The target is the HTH merR-type domain of the transcriptional activator TipA from Streptomyces coelicolor.

Target sequence: MSYSVGQVAGFAGVTVRTLHHYDDIGLLVPSERSHAGHRRYSDADLDRLQQILFYRELGFPLDEVAALLDD

Starting antibody Fv, numbered sequentially along each chain: VH: EVQLVESGGGLVQPGRSLRLSCTASGFTFSDADMSWVRQAPGKGLEWVAEILTESDDGHTEYAESVKGRFTISRDDSKSIVYLQMNSLRTEDTALYYCTRNLVTRSPTSSFYGDAMDVWGKGTTVTVSS VL: DIQMTQSPSSVSASVGDRVTITCRASQSVDLFLNWYQQKPGKAPKLLIYAASNLESGVPSRFSGSGSGTDFTLTISSLQPEDFASYFCQQVEFMPLTFGGGTKVEME

In silico complex, binder last:
Amino acid sequence: MSYSVGQVAGFAGVTVRTLHHYDDIGLLVPSERSHAGHRRYSDADLDRLQQILFYRELGFPLDEVAALLDD
Amino acid sequence: EVQLVESGGGLVQPGRSLRLSCTASGFTFSDADMSWVRQAPGKGLEWVAEILTESDDGHTEYAESVKGRFTISRDDSKSIVYLQMNSLRTEDTALYYCTRNLVTRSPTSSFYGDAMDVWGKGTTVTVSS
Amino acid sequence: DIQMTQSPSSVSASVGDRVTITCRASQSVDLFLNWYQQKPGKAPKLLIYAASNLESGVPSRFSGSGSGTDFTLTISSLQPEDFASYFCQQVEFMPLTFGGGTKVEME
Repeated sequence: MSYSVGQVAGFAGVTVRTLHHYDDIGLLVPSERSHAGHRRYSDADLDRLQQILFYRELGFPLDEVAALLDD
Repeated sequence: EVQLVESGGGLVQPGRSLRLSCTASGFTFSDADMSWVRQAPGKGLEWVAEILTESDDGHTEYAESVKGRFTISRDDSKSIVYLQMNSLRTEDTALYYCTRNLVTRSPTSSFYGDAMDVWGKGTTVTVSS
Repeated sequence: DIQMTQSPSSVSASVGDRVTITCRASQSVDLFLNWYQQKPGKAPKLLIYAASNLESGVPSRFSGSGSGTDFTLTISSLQPEDFASYFCQQVEFMPLTFGGGTKVEME
């Protein structure tokens, strides 16, 4: 499945600008771009986002979350 | 030179509808996310709705208190954002501000936030029997 | 929803005073925190974005600090034009939420 940034924001309860930020810092990079250049997220991307939000709810700053998930 | 001008407010009875308009000038409207924020008399600020640019698929979001009753839309060719308000309630009584949501990337944080860097003067909606 | 608790709800101060306003989020919002100033009868004005960055044209006597759940707005030397209400806003999670405001008024 392929999801728009707005759909993902709605599922996760985060702002679209938050998802832009996660992309910019490499924490959650959308798997694809549409031919118009819009962000497209996969089911695997959504699974990673849920892991990110788990640590965020525990209060970990974003740079620590990135280290935890990639180790 | 950057301006947002709201219109369409007024006094209406509960259950009725109003449509607010916000005309933008002095910037590239199609590049900006837009929001409505309201302030009840003597109260704080409450975010109502947002609408993003075409690059984010024109995505809309609503506060739970207005979801299903209010609809935000935009016309980029006219540089206008609208708020269609249906089934109005007395608790919708407020000054309604139109806002532009733009932020420069922070040197220290490397992220974009929803910062409301331009505000209109607001238009008053009073819902009363 | 993320609750943003500001304190104090009001403060009486004199010109030249250092004023500190706090904002606490019910869960971490990292650096996704803005501050706004609102003078009576006027629309809010952005002061600080991303917790600590001054918006263009905002005097350097204003500063913001903090991350996560605890944030501070400081006015290092209060000026007559700074008597106003101040609001924090978190922008990481939907819905966007504002603090209840802090009124800074003349002693």

Every structure here, and every gain, loss or tie, is computed rather than measured.

What does heavy N101H do to the interaction with the target?

Prediction: it tightens it. In CDR-H3, the asparagine has no steady partner, whereas the histidine lies against target R17, and heavy V103 joins it there. A closer fit of the loop around that arginine may be the reason. This variant becomes the working design.

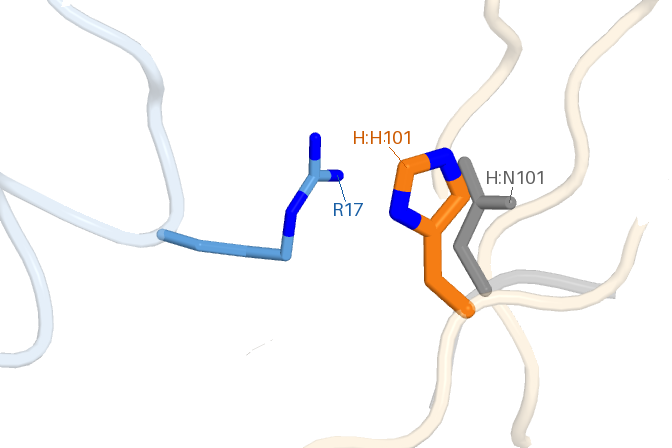
Heavy N101H beside target R17, with the old side chain gray, the new one orange and the target blue. In every panel, a dashed line is a polar contact in that particular model; some don't hold up in repeat predictions, and the text doesn't count them.

Does light F32K outperform the working design?

Prediction: no, they perform alike. The CDR-L1 phenylalanine rests on target H21 and L62. Lysine leaves L62, lies along target T18 and H21, and hydrogen-bonds to H21. Light S28 and D30 each lose a hydrogen bond while others form elsewhere, so the changes may cancel. The phenylalanine stays.

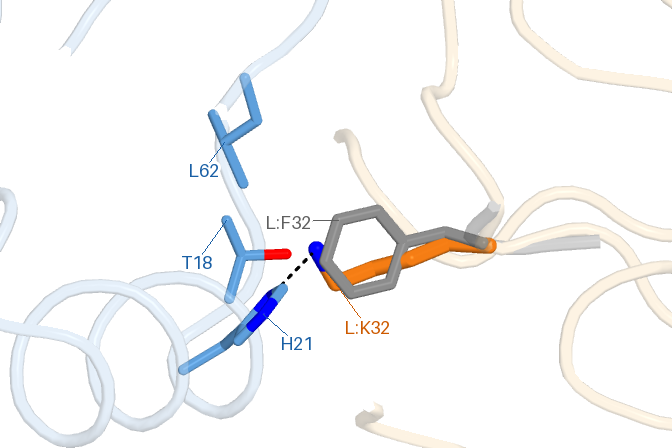
Light F32K with target T18, H21 and L62.

Is heavy D57N + light E92M beneficial, detrimental or neutral?

Prediction: neutral. In CDR-H2, heavy 57 trades its hydrogen bond to target H38 for packing. In CDR-L3, methionine gives up the glutamate's hydrogen bond to target Y22 and salt bridge with target R56, but its backbone still holds target T15 and T18. The lost bonds seem dispensable in this pairing. Neither swap is kept.

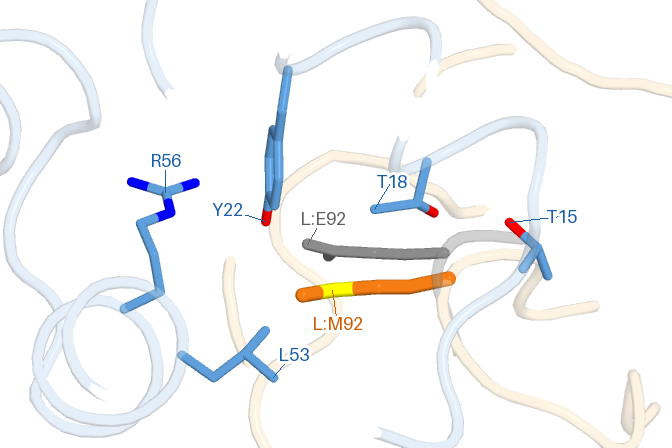
Light E92M with target T15, T18, Y22, L53 and R56.

How does heavy F111E + light F93T affect the interaction?

Prediction: it loosens it. Heavy F111 in CDR-H3 leans on target H21, where glutamate finds no lasting contact. Light F93 in CDR-L3 covers target V14, which threonine only grazes. Lost aromatic packing is a likely cost, though this step cannot divide the blame. Both swaps are dropped.

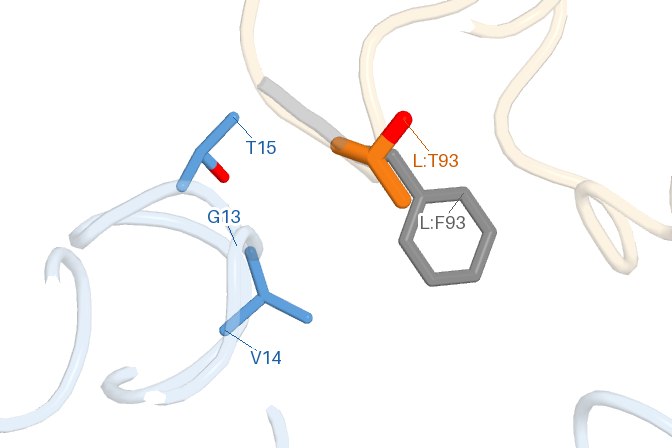
Light F93T with target G13, V14 and T15.

Does heavy V103P bind better than the working design?

Prediction: no, about the same. Proline loses the valine's contact with target R17, while hydrogen bonds appear elsewhere, to target G6, H21 and H38. These may make up for the missing CDR-H3 packing. Valine remains.

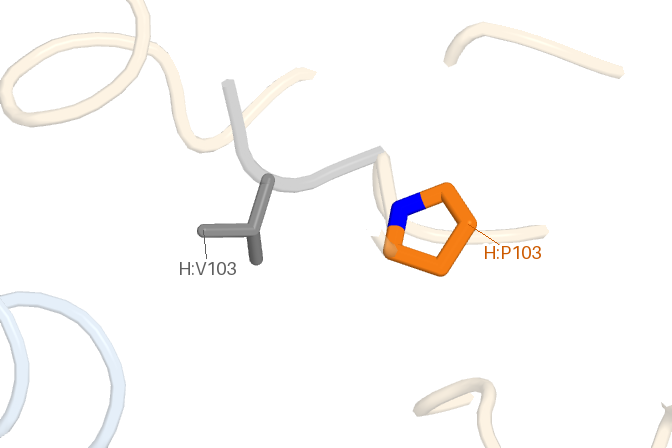
Heavy V103P, with the old binder laid onto the new pose.

Which label suits heavy S110W: beneficial, detrimental or neutral?

Prediction: detrimental. The CDR-H3 serine only brushes target H21 and I25. Tryptophan spreads over target I25, D63 and A66, and its backbone bonds to H21. However, light V91 loses its bond to target T15, and light D30 shifts its packing from target L62 to P61. The bulky ring may unsettle the light chain's fit, and it is not kept.

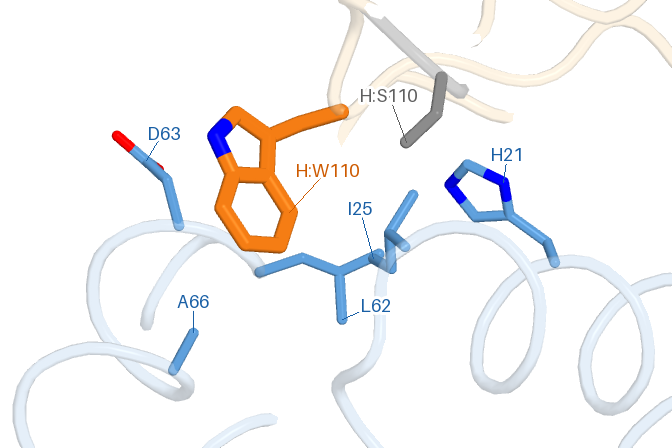
Heavy S110W with target H21, I25, D63 and A66, the old binder laid onto the new pose.

What happens to the interaction with heavy D114W?

Prediction: nothing notable; it holds. The CDR-H3 aspartate forms a salt bridge with target R17. Tryptophan instead presses against target T15 and R17, and heavy D33 and E50 lose their own bridges to the arginine. Added packing may offset the lost charge pairs. Aspartate stays.

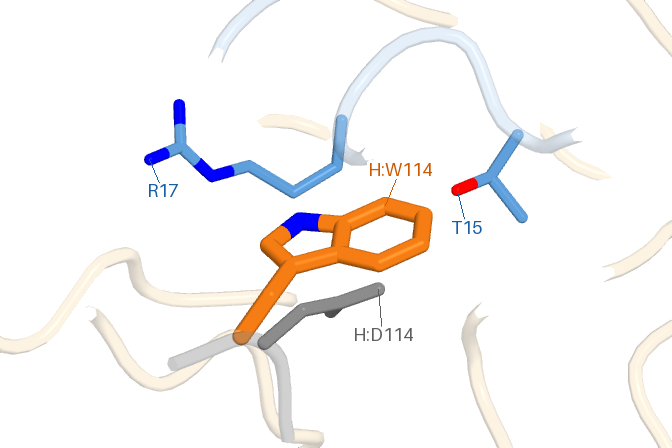
Heavy D114W with target T15 and R17.

Does heavy D57T outperform the working design?

Prediction: no, it underperforms. Threonine touches target H38 without the aspartate's hydrogen bond. Asparagine loses that bond too in the earlier neutral pair, so the cost may lie elsewhere: heavy V103 and Y112 stop packing against target R17 and H21, respectively. The swap is set aside.

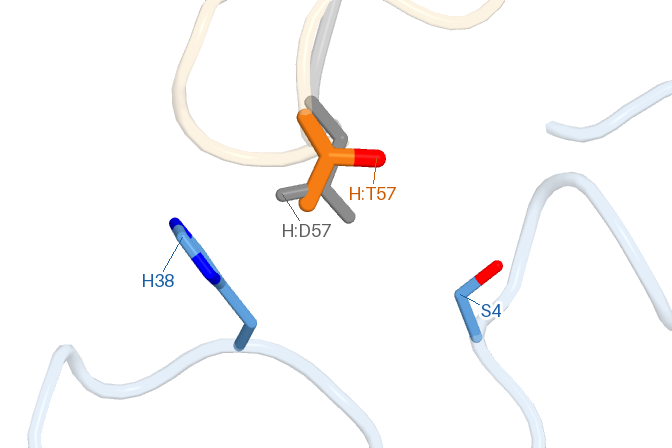
Heavy D57T with target S4 and H38.

Would you call light E92T beneficial, detrimental or neutral?

Prediction: detrimental. The backbone still bonds to target T15 and T18, but the links to target Y22 and R56 vanish, and CDR-L1 loses contacts with target R56 and L62. Since methionine is tolerated in the earlier pair, threonine's short, branched shape may matter more than its lack of charge. Glutamate remains.

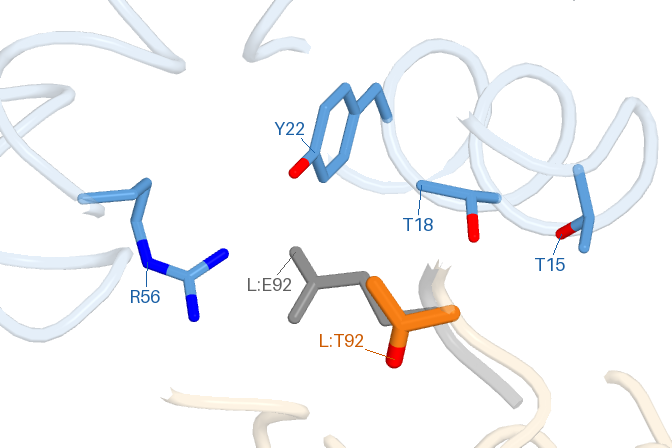
Light E92T with target T15, T18, Y22 and R56.

What does heavy H101T do to the interaction?

Prediction: little; it holds. Threonine loses the histidine's packing against target R17, and the salt bridges from heavy D33 and E50 go too. The backbones of heavy L102 and V103 bond to R17 instead, suggesting that the loop has more than one way to hold it. The working design keeps histidine.

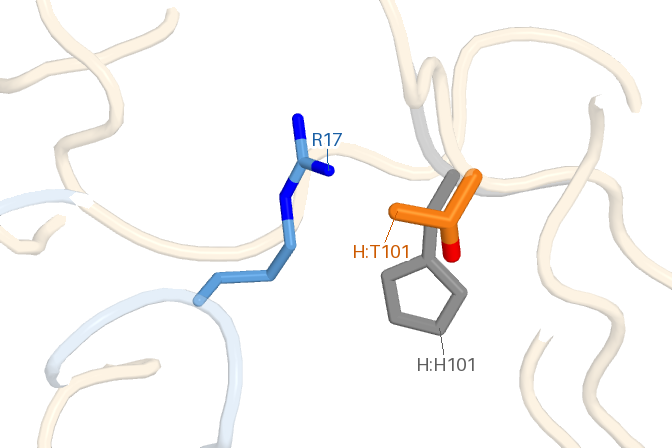
Heavy H101T with target R17.

Does light V91Y beat the working design at binding?

Prediction: no, they are about level. This CDR-L3 position bonds to target T15 through its backbone, which either residue can supply, and that probably explains the tolerance. Packing elsewhere is both gained and lost. Valine is retained.

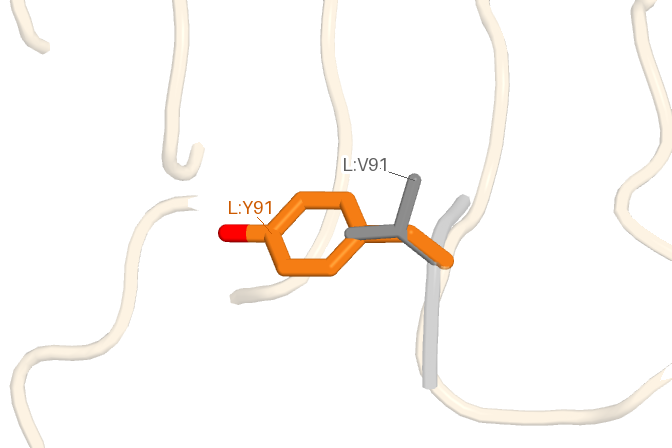
A close view of light V91Y.

Is heavy E54T beneficial, detrimental or neutral?

Prediction: neutral. The CDR-H2 glutamate makes only glancing contact with target H38, while threonine bonds to it through the backbone. Heavy Y112 also gains a backbone bond to target H21. The contacts do not explain why these additions bring no gain, and the swap is not kept.

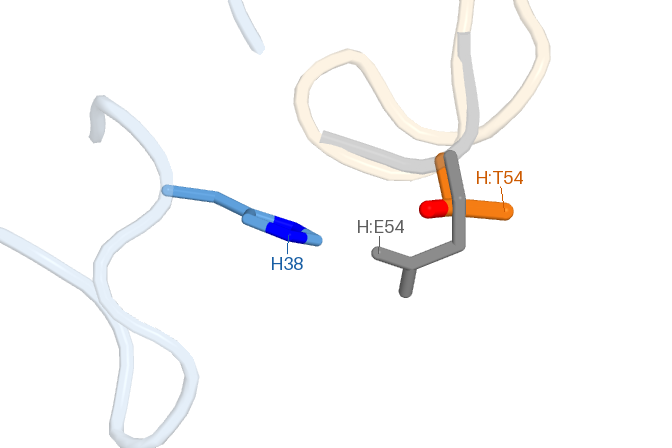
Heavy E54T with target H38.

How does the interaction respond to heavy D57E?

Prediction: it tightens slightly. Aspartate hydrogen-bonds to target H38. Glutamate, one methylene longer, lies against H38 and forms a salt bridge with target R40, while heavy E54 picks up a hydrogen bond to H38. The extra reach probably lets the acid meet the arginine. This swap enters the working design.

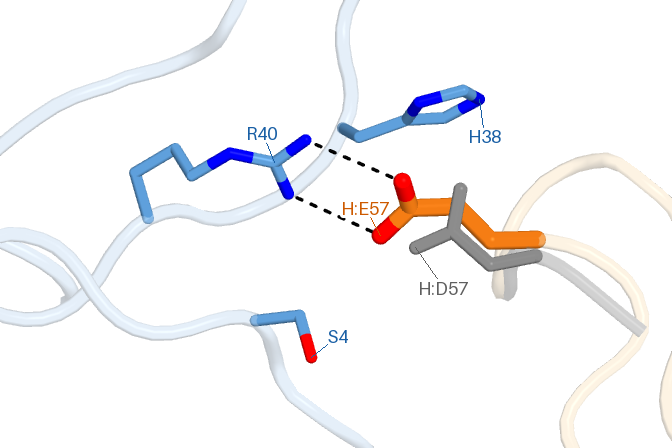
Heavy D57E with target S4, H38 and R40.

Does light E92Y outperform the working design?

Prediction: no, it underperforms. Tyrosine keeps the backbone bonds and the bond to target Y22, and adds packing against target V14, T18 and L53. It loses the salt bridge with target R56, and CDR-H2 loses contacts with target V5 and H38. A rigid ring may fit here only by disturbing the wider interface. Glutamate stays.

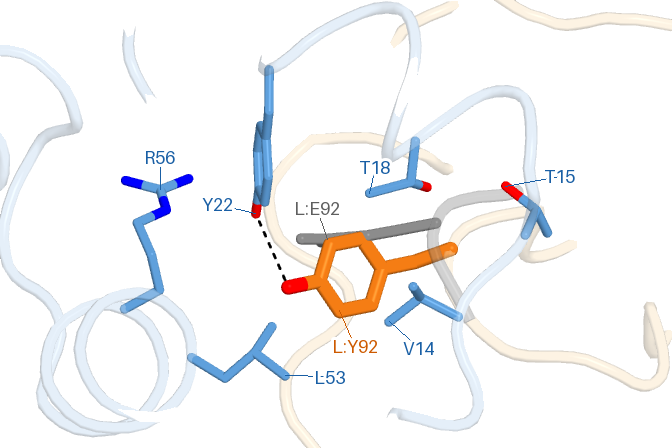
Light E92Y with target V14, T18, Y22, L53 and R56.

Which label fits heavy Y112L + light E55D: beneficial, detrimental or neutral?

Prediction: beneficial. In CDR-H3, leucine keeps the tyrosine's packing against target H21 and D24, loses its hydrogen bond to D24 and gains a backbone bond to H21. Heavy R105 now forms a salt bridge with D24, perhaps because leucine leaves room. Light 55, in CDR-L2, has no steady contact before or after, but this step isolates neither swap. Both are carried forward.

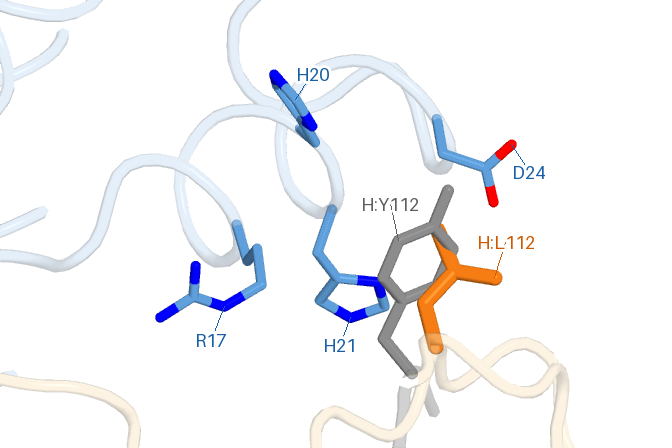
Heavy Y112L with target R17, H20, H21 and D24.

What does light M94T do to the interaction?

Prediction: nothing notable. Threonine loses the methionine's packing against target T15 but preserves the backbone-to-backbone bond with target G13. The main chain seems to matter most at this CDR-L3 position. Methionine remains.

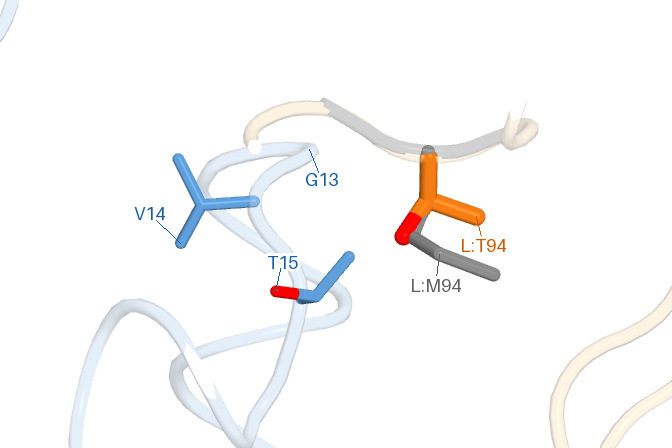
Light M94T with target G13, V14 and T15.

Does heavy L52D + light D55E bind better than the working design?

Prediction: no, they perform alike. In CDR-H2, heavy 52 exchanges hydrophobic contact with target V16 for a salt bridge with target R17, plausibly an even trade. Light 55, back to glutamate, still has no steady partner on the target. Neither swap is adopted.

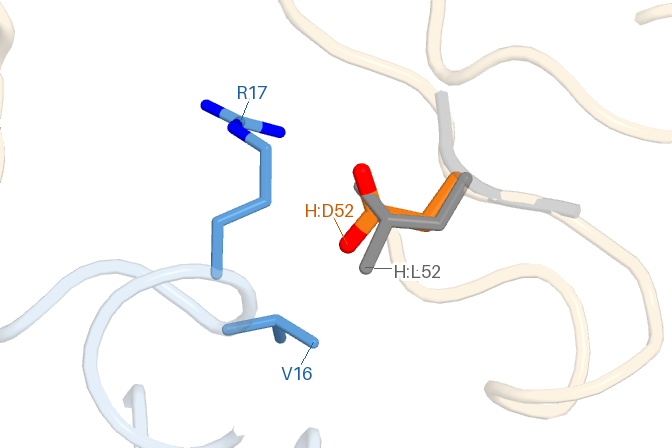
Heavy L52D with target V16 and R17.

Is heavy E54Y + heavy F111H beneficial, detrimental or neutral?

Prediction: detrimental. Tyrosine keeps the backbone bond to target H38 but loses the side-chain one, and histidine only skims target H21, where phenylalanine packs. Heavy R105 and L112 also lose their hold on target D24. Either swap could be responsible, and both are dropped.

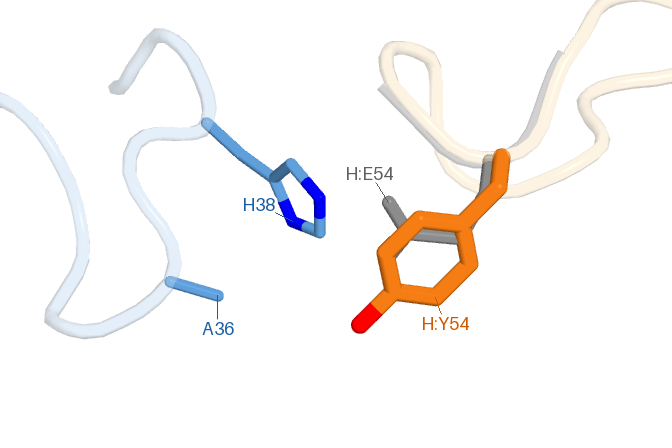
Heavy E54Y with target A36 and H38.

What effect does heavy E57S have on the interaction?

Prediction: it loosens it slightly. Serine scarcely reaches target H38 and loses the salt bridge with target R40. Heavy E54 also loses a bond to H38, and heavy D56 its packing against target V16. This fits the idea that a long acid suits the position, and glutamate stays.

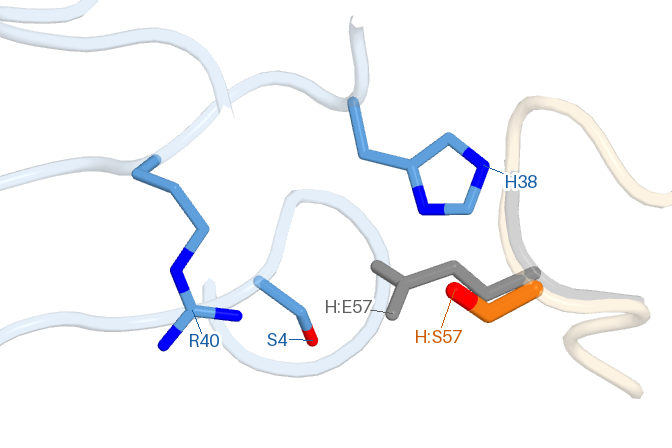
Heavy E57S with target S4, H38 and R40.

The best design overall carries heavy D57E + heavy N101H + heavy Y112L + light E55D. It is predicted to bind far better than the start, and its interface is modelled with confidence.

Final sequence: VH: EVQLVESGGGLVQPGRSLRLSCTASGFTFSDADMSWVRQAPGKGLEWVAEILTESDEGHTEYAESVKGRFTISRDDSKSIVYLQMNSLRTEDTALYYCTRHLVTRSPTSSFLGDAMDVWGKGTTVTVSS VL: DIQMTQSPSSVSASVGDRVTITCRASQSVDLFLNWYQQKPGKAPKLLIYAASNLDSGVPSRFSGSGSGTDFTLTISSLQPEDFASYFCQQVEFMPLTFGGGTKVEME

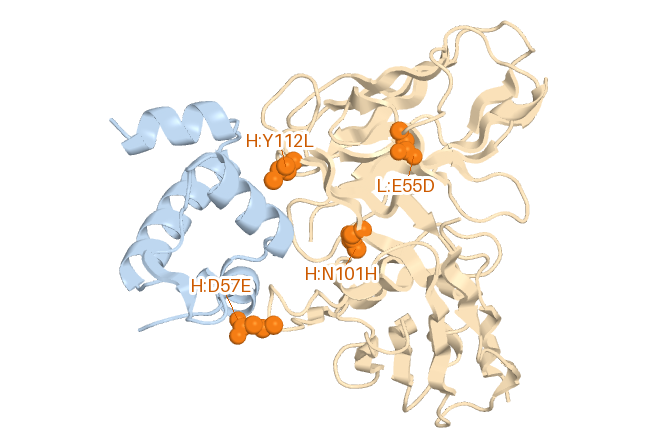
The whole final complex, with the target pale blue, the binder pale orange and the side chains that differ from the start as orange spheres.

What, then, does this target want from a binder? The predictions favor acids facing its arginines: heavy D33, E50 and D114 around target R17, and a glutamate at heavy 57 long enough to reach target R40. Heavy H101 and V103 add packing against R17, although other arrangements around it fare about as well. At target H21 and D24, the favored combination is phenylalanine at heavy 111, leucine at heavy 112 and a salt bridge from heavy R105.

On the light chain, positions 91, 92 and 94 hold target G13, T15 and T18 through backbone bonds, with some freedom of side chain at 91 and 94. Light 92 appears to prefer a long, flexible side chain, and glutamate there also reaches target Y22 and R56. Light F93 covers target V14, while light 32 accepts phenylalanine or lysine against target H21.

The predictions argue against threonine or serine at heavy 57, tryptophan at heavy 110, and threonine or tyrosine at light 92. They also suggest keeping heavy F111 and light F93, though that evidence comes only from paired swaps. A larger side chain can add contacts and still lower predicted binding, so judge each swap by what happens across the whole interface.